Notes on a Two-Helix Minibinder for a TonB C-Terminal Domain

The target is a TonB C-terminal domain-containing protein from Paremcibacter congregatus. In Gram-negative bacteria, domains of this family typically pass energy from the inner membrane to transporters in the outer membrane.

Target sequence: MMNIKHMIKIAVATALISLPFVSVNSASANEVADWQGKVGQKIAKKQIYPRSAMRKEIEGSAKIKVSIARTGEIKNFEMIEKTGHDVLDQEVPKLMDRLNPLPTPPASLTDDQLSFVMPISWRLQ

The binder is a minibinder of 67 residues whose contacts come from two helices.

Starting design: DDDDEESRSRFRRQIAEFLREQIREAERLARELARAAGDGAAASRIARKLSITLWNISFNILLLANV

Predicted complex (target, then binder):
Amino acid sequence: MMNIKHMIKIAVATALISLPFVSVNSASANEVADWQGKVGQKIAKKQIYPRSAMRKEIEGSAKIKVSIARTGEIKNFEMIEKTGHDVLDQEVPKLMDRLNPLPTPPASLTDDQLSFVMPISWRLQ
Amino acid sequence: DDDDEESRSRFRRQIAEFLREQIREAERLARELARAAGDGAAASRIARKLSITLWNISFNILLLANV
């Protein structure tokens, strides 16, 4: 069984090996990493645990495919995995509204890279 | 401040779990791609799924590193 640090090193190495098919330079990689970091910080800041779900001890997780415009505007989203609880599933569109627009992505992203999956979980403790 | 740290910790854990799932999926797709040698259409479909999975892994690694 590989631990999470080993898995991360393999995933990073695999991603770096894939980059030779796209022009690779430090400035482009830095701006993508910076943008991804800003997106992550906004998600963490804007996520809300609905109080009714907290009161009823309802937990769940969702996987949301998000597609954005080059401006950062959220064009659409799809719950590719729902939480199984209406109160949490109904929070997802509200979260998307609070996230919109995301920070403007760098111009170096391909069209396919303007779509990505974000995991969202509501866990007590 | 304690609530903020709890929120960041929960988010880090959910990203880590998603990454574990996606790494397993990438490994599965890589094996399928190897088996599809000689079937160009199947190989192309699998390679595209793998590329998307690797992008999601990269995206979430950077989310995790910055939260």

All the structures here are computed, and every effect on binding described below comes from a structure prediction model, not from a laboratory test.

In the starting model, helix 1 of the binder runs past two kinds of surface. Its Phe11 sits on target residues Gly40, Ile43 and Ala44, which belong to a helix. Further along, Gln14 hydrogen-bonds to target Ser121, and Phe18 rests on Lys63, Val117 and Pro119, all in strands. Binder Glu21 forms a salt bridge with target Lys63. Helix 2 brings Trp55, whose side chain hydrogen-bonds to the backbone of target Gln113 and Ser115, and Asn56 and Asn60, whose side chains both reach the backbone of Val117. Binder Phe59 fills a pocket formed by Trp35, Gln36, Val39 and Phe116, with Leu62 and Leu63 beside it. This design is the first current lead, and each trial is compared with the current lead of its moment.

Trial 1 makes two changes near the end of helix 2, Leu62Met and Asn66Glu. The calculation is neutral on the pair, and the current lead stays. Leu62 lies on target Ala33 and Gln36; Met62 keeps both and adds Val12. Asn66 uses its own backbone to hydrogen-bond to target Gln41, while Glu66 does so through its side chain. One plausible reading is that similar contacts are simply being exchanged.

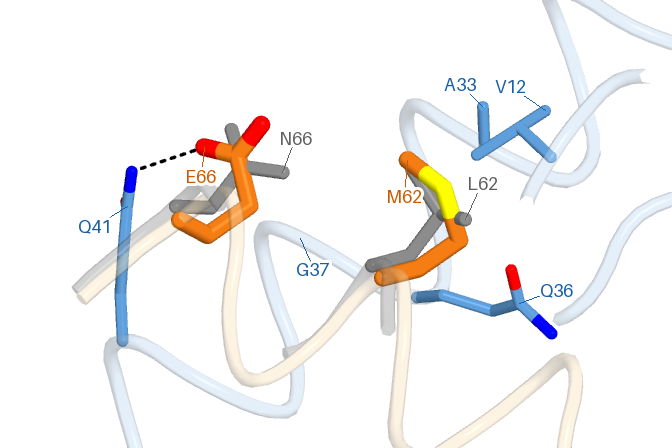
Leu62Met and Asn66Glu near target Val12, Ala33, Gln36, Gly37 and Gln41, with the old side chains gray, the new ones orange and the target's residues blue. Only one of the repeated predictions is pictured each time, with dashes for its possible hydrogen bonds; some don't hold up in repeat predictions, and the text doesn't count them.

Trial 2 combines Arg20Ile on helix 1 with Ile61Leu on helix 2. Again the result is neutral, so the lead does not move. Arg20 lies against target Met7, a contact that Ile20 nearly loses. At position 61 the contact passes from target Ala11 to Val12. Leucine and isoleucine are alike in size and greasiness, which probably makes that swap a mild one.

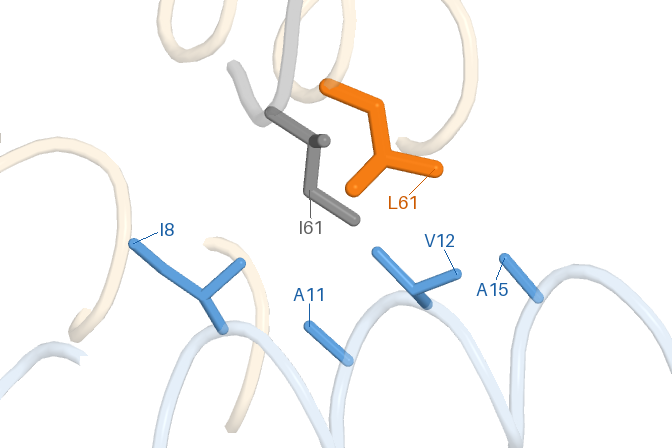
Ile61Leu with target Ile8, Ala11, Val12 and Ala15.

Trial 3 is a single change, Trp55Ile, on helix 2. It is strongly disfavored by the calculation, and the lead is kept. Trp55 packs on target Gln113 and hydrogen-bonds to the backbone of Gln113 and Ser115. Isoleucine has neither an aromatic ring nor a side-chain hydrogen-bonding group, and the model no longer settles on a placement for the binder. What is lost is clear; why it should cost so much is not shown by the contacts alone.

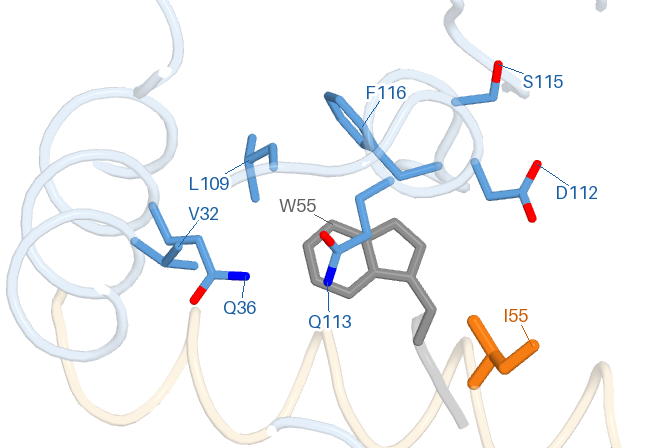
Trp55Ile with target Val32, Gln36, Leu109, Asp112, Gln113, Ser115 and Phe116.

Trial 4 pairs Arg20Pro on helix 1 with Asn60Leu on helix 2. The calculation neither favors nor disfavors the pair, and the lead stands. Pro20 gives up the contact with target Met7. Asn60 loses its side-chain hydrogen bond to the backbone of Val117, but Leu60 packs on Pro119 instead. Greasy contact may be making up for the lost polar one.

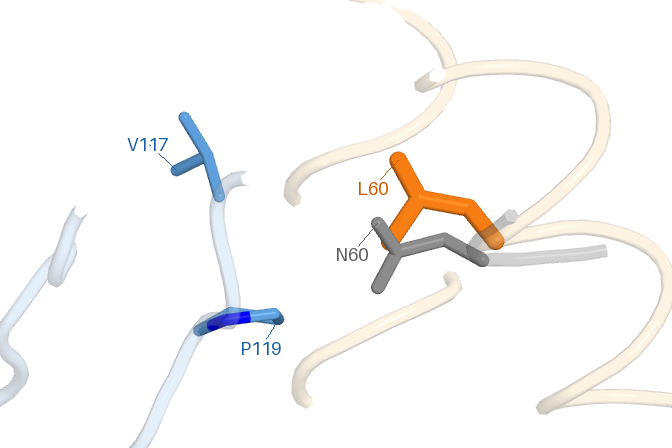
Asn60Leu with target Val117 and Pro119.

Trial 5 changes two neighbors on the same face of helix 2, Phe59Tyr and Leu62Lys. The pair is strongly disfavored, and the lead is unchanged. Phe59 sits among target Trp35, Gln36, Val39 and Phe116, and Leu62 covers Ala33 and Gln36. Both changes bring polarity to a largely greasy patch, a hydroxyl in one case and a charge in the other, which likely hurts. The trial cannot say which matters more.

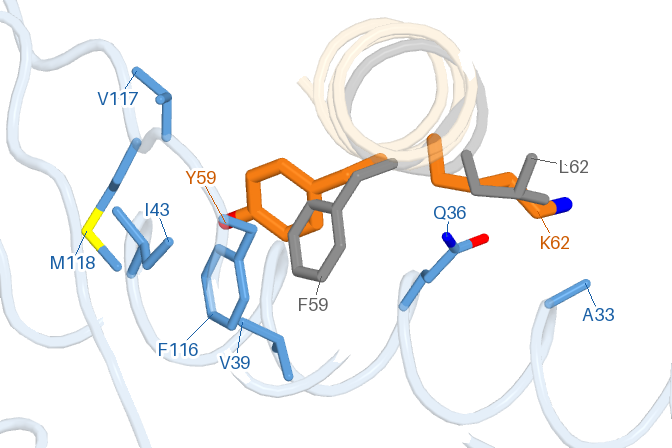
Phe59Tyr and Leu62Lys with target Ala33, Gln36, Val39, Ile43, Phe116, Val117 and Met118.

Trial 6 makes four changes: Phe11Tyr, Gln14Ala and Ala16Glu on helix 1, and Leu62Val on helix 2. The set is favored by the calculation and becomes the current lead. Tyr11 packs on target Ile43 and Ile120. Ala14 gives up the hydrogen bonds to Ser121 and keeps only a light touch there and on Pro119. Glu16 gains a contact with Ile4, and Val62 keeps Gln36. Elsewhere, the side chain of binder Arg10 now hydrogen-bonds to the backbone of target Arg123. With four changes at once, the gain cannot be assigned to any one of them.

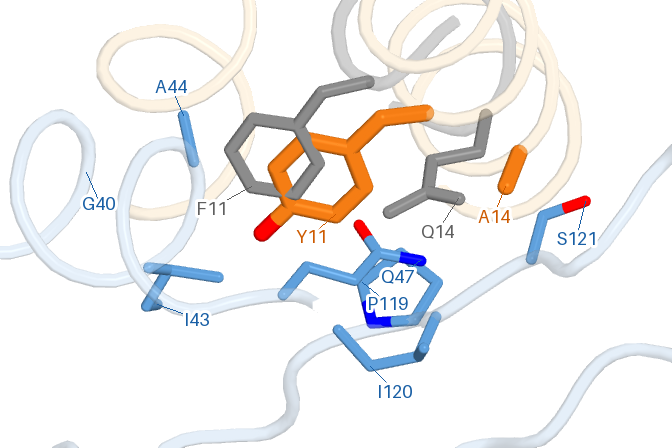
Phe11Tyr and Gln14Ala with target Gly40, Ile43, Ala44, Gln47, Pro119, Ile120 and Ser121.

Trial 7 adds Ser9Arg on helix 1 and Ile61Ala on helix 2. The calculation favors this pair too, and it is carried forward. Position 9 has no lasting contact before or after. Ile61 packs on target Ile8, whereas Ala61 only grazes it. Meanwhile binder Ser58 gains a hydrogen bond to Gln36, and Leu63 gains packing on Gly40. The smaller alanine may let helix 2 sit more comfortably, but the trial does not separate the two changes.

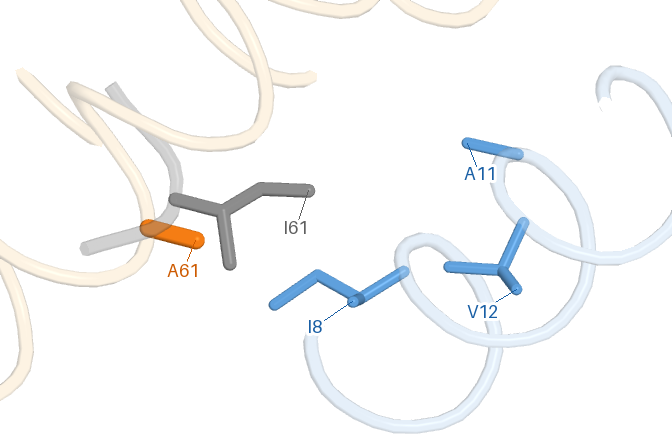
Ile61Ala with target Ile8, Ala11 and Val12.

Trial 8 changes four positions on helix 2: Leu50Ala, Ile57Met, Ala61Leu and Val62Ala. The set is disfavored, and the lead stays. Leu50 loses its packing on target Leu19, and Met57 no longer holds Ala11. Leu61 finds no lasting partner, while Ala62 still meets Gln36. The binder also shifts, so that Leu54 leaves Ala15 and Ser51 meets Phe21. Loss of greasy contact is a fair guess at the cause, with no single change to blame.

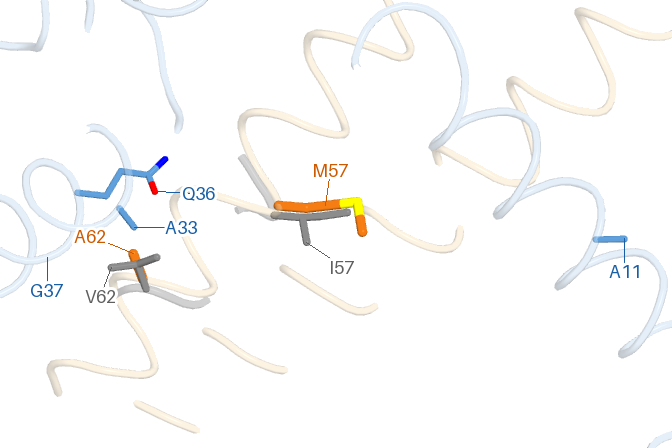
Val62Ala and Ile57Met with target Ala11, Ala33, Gln36 and Gly37.

Trial 9 tries Phe18Met and Ile23Asp, both on helix 1. The pair is disfavored by the calculation, and the lead remains. Met18 keeps Lys63, Val117 and Pro119 and even adds Met118. Asp23, by contrast, loses the packing of Ile23 on target Met7. A charged side chain is a poor partner for methionine, which may explain part of the result.

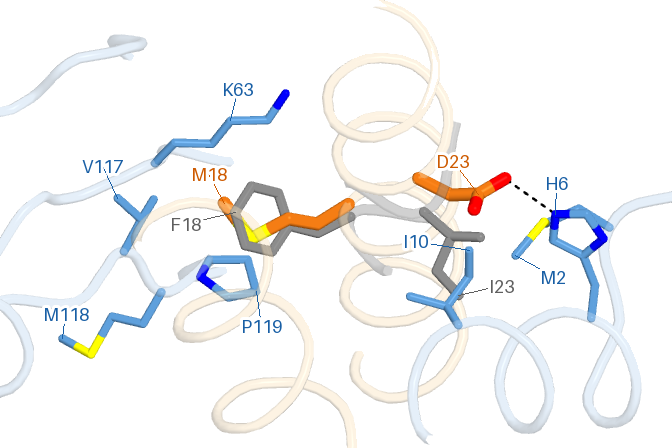
Phe18Met and Ile23Asp with target Met2, His6, Ile10, Lys63, Val117, Met118 and Pro119.

Trial 10 returns to helix 2 with Trp55His and Ala61Phe. Together they are strongly disfavored, and the lead holds. In this lead Trp55 covers target Val32, Trp35, Gln36, Leu109 and Gln113, and still hydrogen-bonds to the backbone of Gln113 and Ser115. With the changes, no dependable placement is found. Histidine is smaller and more polar than tryptophan, and phenylalanine is far bulkier than alanine; either could be responsible.

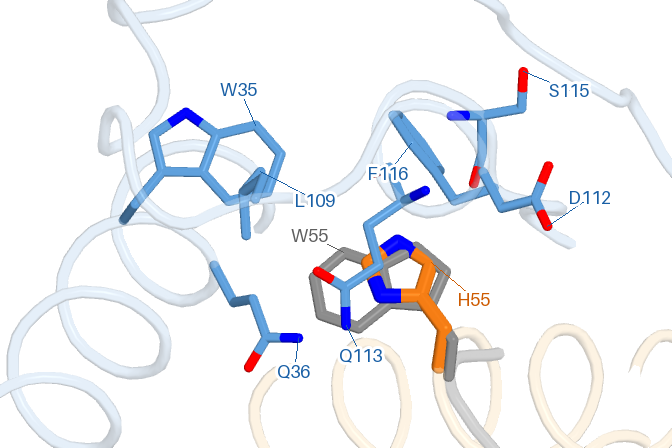
Trp55His, laid onto the earlier design's pose, with target Trp35, Gln36, Leu109, Asp112, Gln113, Ser115 and Phe116.

Trial 11 makes one change, Trp55Glu. It is favored by the calculation and becomes the current lead. Glu55 has no lasting contact, so everything Trp55 did is gone, along with the salt bridge between binder Arg48 and target Asp112. The binder shifts: Tyr11 leaves Ile120 for Gly40, Ser7 packs on Ala44, and the backbone of Phe59 hydrogen-bonds to Gln36. These contacts do not really explain the gain, and the result deserves caution.

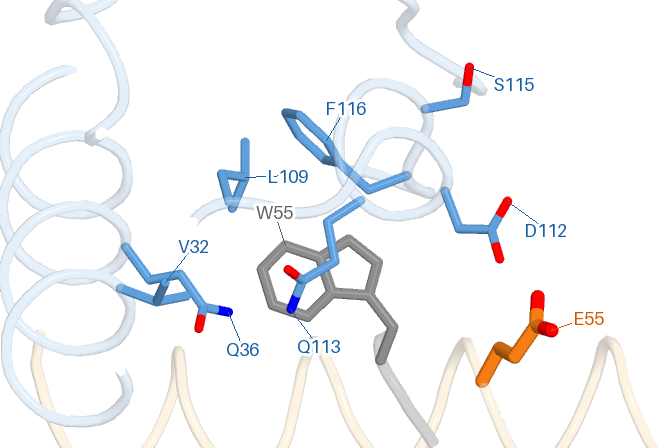
Trp55Glu with target Val32, Gln36, Leu109, Asp112, Gln113, Ser115 and Phe116.

Trial 12 changes Glu17Leu and Phe18Ile on helix 1. The calculation strongly disfavors the pair, leaving the lead in place. Glu17 forms a salt bridge with target Arg123, which leucine cannot do. Ile18 lacks the flat ring that Phe18 lays on Lys63, Val117 and Pro119. Either loss could matter.

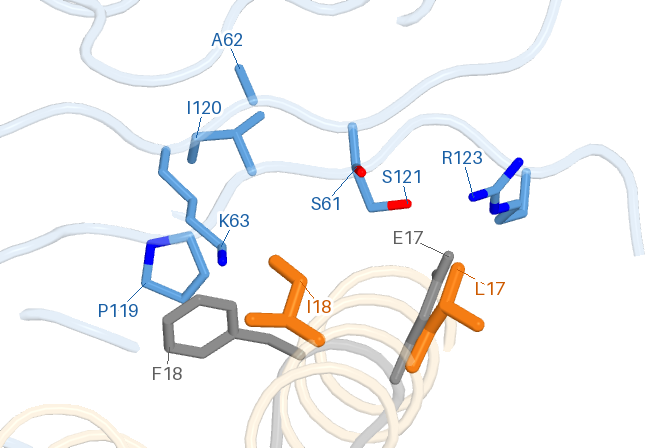
Phe18Ile and Glu17Leu with target Ser61, Ala62, Lys63, Pro119, Ile120, Ser121 and Arg123.

Trial 13 combines Glu16Thr, Phe18Met and Glu27Phe on helix 1 with Phe59Tyr on helix 2. This set is strongly disfavored, and the lead is retained. Glu16 and Glu27 have no lasting target contact in this lead, so the contacts at stake are those of Phe18 and Phe59. The added hydroxyl at 59, facing Trp35 and Phe116, is a reasonable suspect, but not a proven one.

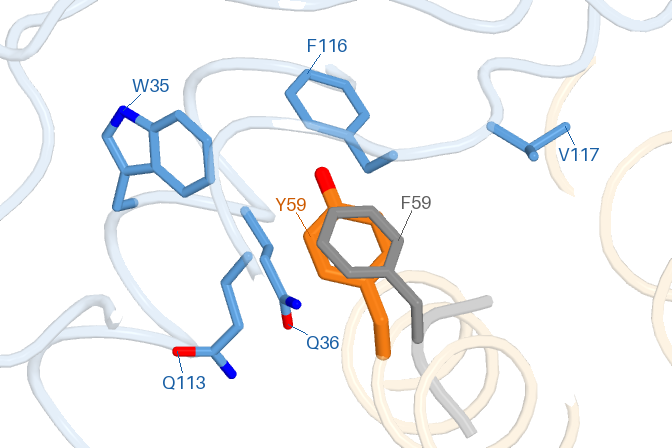
Phe59Tyr with target Trp35, Gln36, Gln113, Phe116 and Val117.

Trial 14 tests Phe18Tyr with Glu21Leu, one turn apart on helix 1. The pair is strongly disfavored by the calculation, and the lead does not change. Tyrosine keeps the ring but adds a hydroxyl, while leucine removes the negative charge that pairs with target Lys63. Losing that salt bridge probably contributes, though the two changes are not separated.

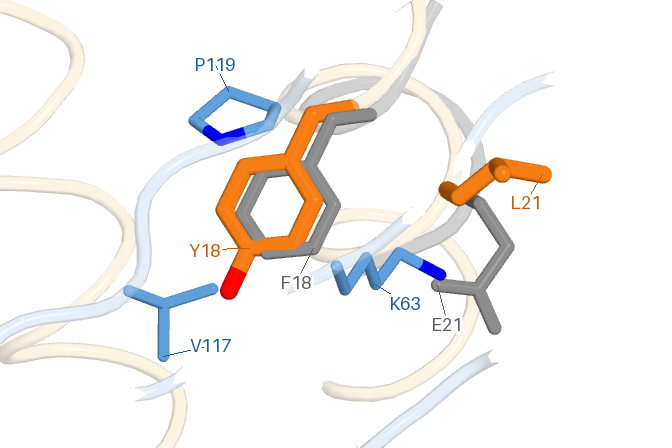
Phe18Tyr and Glu21Leu with target Lys63, Val117 and Pro119.

Trial 15 is the single change Tyr11Phe, which takes away one hydroxyl. It is strongly disfavored, and the lead stays. Tyr11 packs on target Gly40, Ile43 and Ala44, and its side chain hydrogen-bonds to the backbone of Pro119. Phenylalanine could keep the packing but not the hydrogen bond, so that bond seems to matter in this lead. The starting design carried Phe11, so the effect may depend on the surroundings.

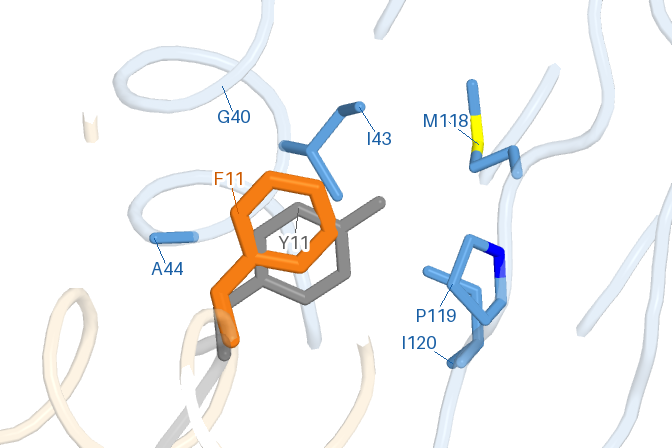
Tyr11Phe with target Gly40, Ile43, Ala44, Met118, Pro119 and Ile120.

Trial 16 changes Phe18Asp and Gln22Arg on helix 1. The calculation strongly disfavors them, and the lead is kept. Phe18 packs on Lys63, Val117 and Pro119, while Gln22 only brushes Lys63. Aspartate is small and charged, a poor replacement for a ring against valine and proline, and Arg22 puts a positive charge near a lysine. Which of the two does the harm is not isolated.

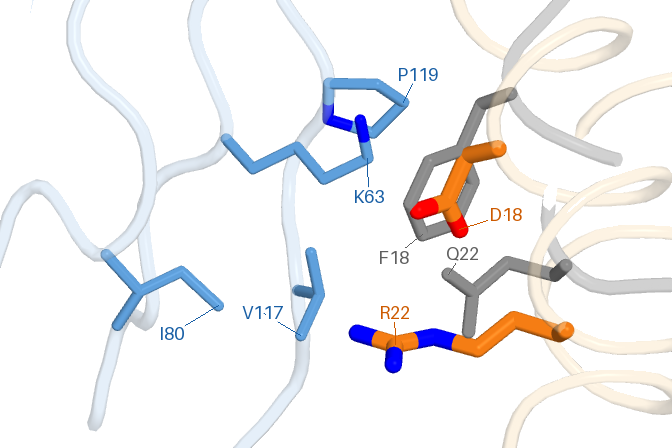
Phe18Asp and Gln22Arg with target Lys63, Ile80, Val117 and Pro119.

Trial 17 makes two changes on helix 2, Glu55Trp and Leu63Ala. The pair is favored by the calculation and becomes the current lead. Trp55 again packs on Val32, Trp35, Gln36 and Gln113, and its side chain regains the backbone of Gln113 and Ser115. Ala63 only skims Gln36 and Gly40. After a shift, Arg10 packs on Tyr49 and Tyr11 reaches Gln47 but loses its hydrogen bond to Pro119. The recovered tryptophan contacts are a plausible source of the gain, though the smaller Ala63 may help.

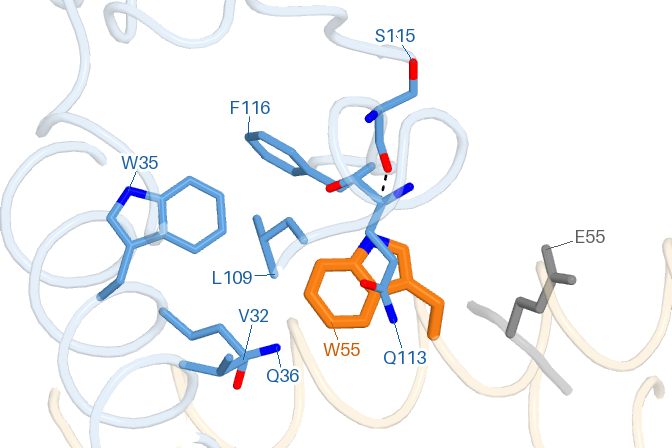
Glu55Trp with target Val32, Trp35, Gln36, Leu109, Gln113, Ser115 and Phe116.

Trial 18 makes the single change Ala63Ile. The calculation is neutral, so the lead stays. Ile63 packs on target Gly40, but Tyr11 loses its contact with Gly40 and Trp55 loses Gln36. The added bulk seems to buy one contact at the expense of others.

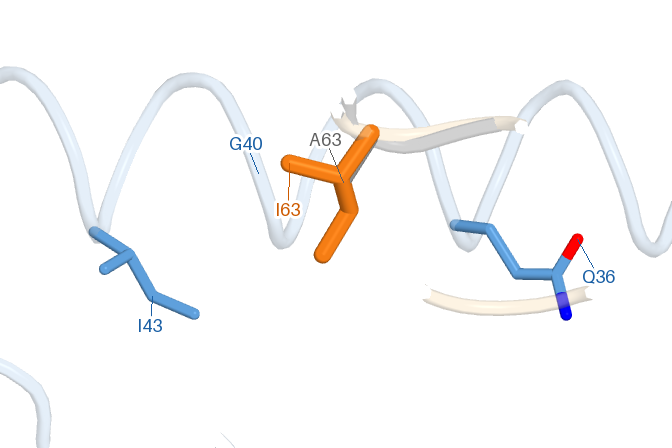
Ala63Ile with target Gln36, Gly40 and Ile43.

The overall best is therefore the design from trial 17. It differs from the start by Ser9Arg, Phe11Tyr, Gln14Ala, Ala16Glu, Ile61Ala, Leu62Val and Leu63Ala, with Trp55 back in place, and the calculation strongly favors it over the starting design.

Final design: DDDDEESRRRYRRAIEEFLREQIREAERLARELARAAGDGAAASRIARKLSITLWNISFNAVALANV

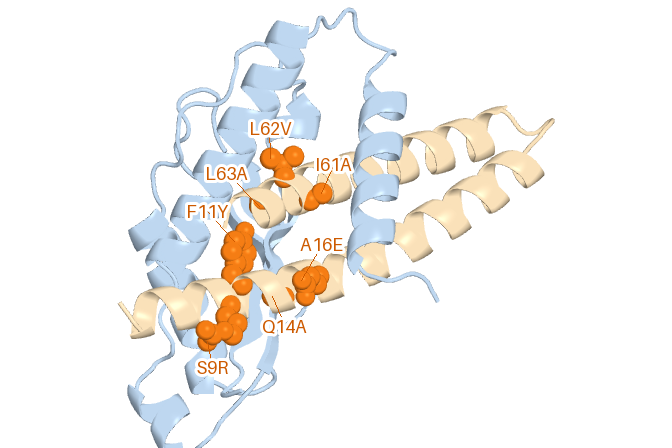
The whole final complex, with the target pale blue, the binder pale orange, and the side chains that differ from the start as orange spheres.

What does this target want from a binder? The predictions favor an aromatic, greasy anchor at position 18, against Lys63, Val117 and Pro119: Met, Ile, Tyr and Asp all appear in disfavored trials, though always with other changes. Position 59 looks similar, since Phe suits the pocket around Trp35 and Phe116, and Tyr fares badly in both of its combinations. Position 11 favors Tyr over Phe in the one direct test, yet the final model lacks the hydrogen bond that seemed to explain it.

Position 55 is less settled. Trp is in the best design and makes broad contacts, Ile and His appear in strongly disfavored trials, and Glu was favored in one setting. Trp is the safer choice, not a proven rule. Near target Ala33 and Gln36, position 62 accepts Leu, Met or Val, while Lys and Ala appear only in disfavored sets. Small side chains at 61 and 63 are compatible with the best design, and added bulk there brings no gain in any trial made from an alanine.

Charge should match its partner. Keeping Glu21 opposite target Lys63 is sensible, as is keeping Glu17 where it can meet Arg123, although neither was tested alone. The predictions advise against placing charge at 18, 23 or 62, where the binder meets mostly greasy surface. Position 20 is forgiving, with Ile and Pro both neutral in their pairs, so it is a better place to experiment than the anchors.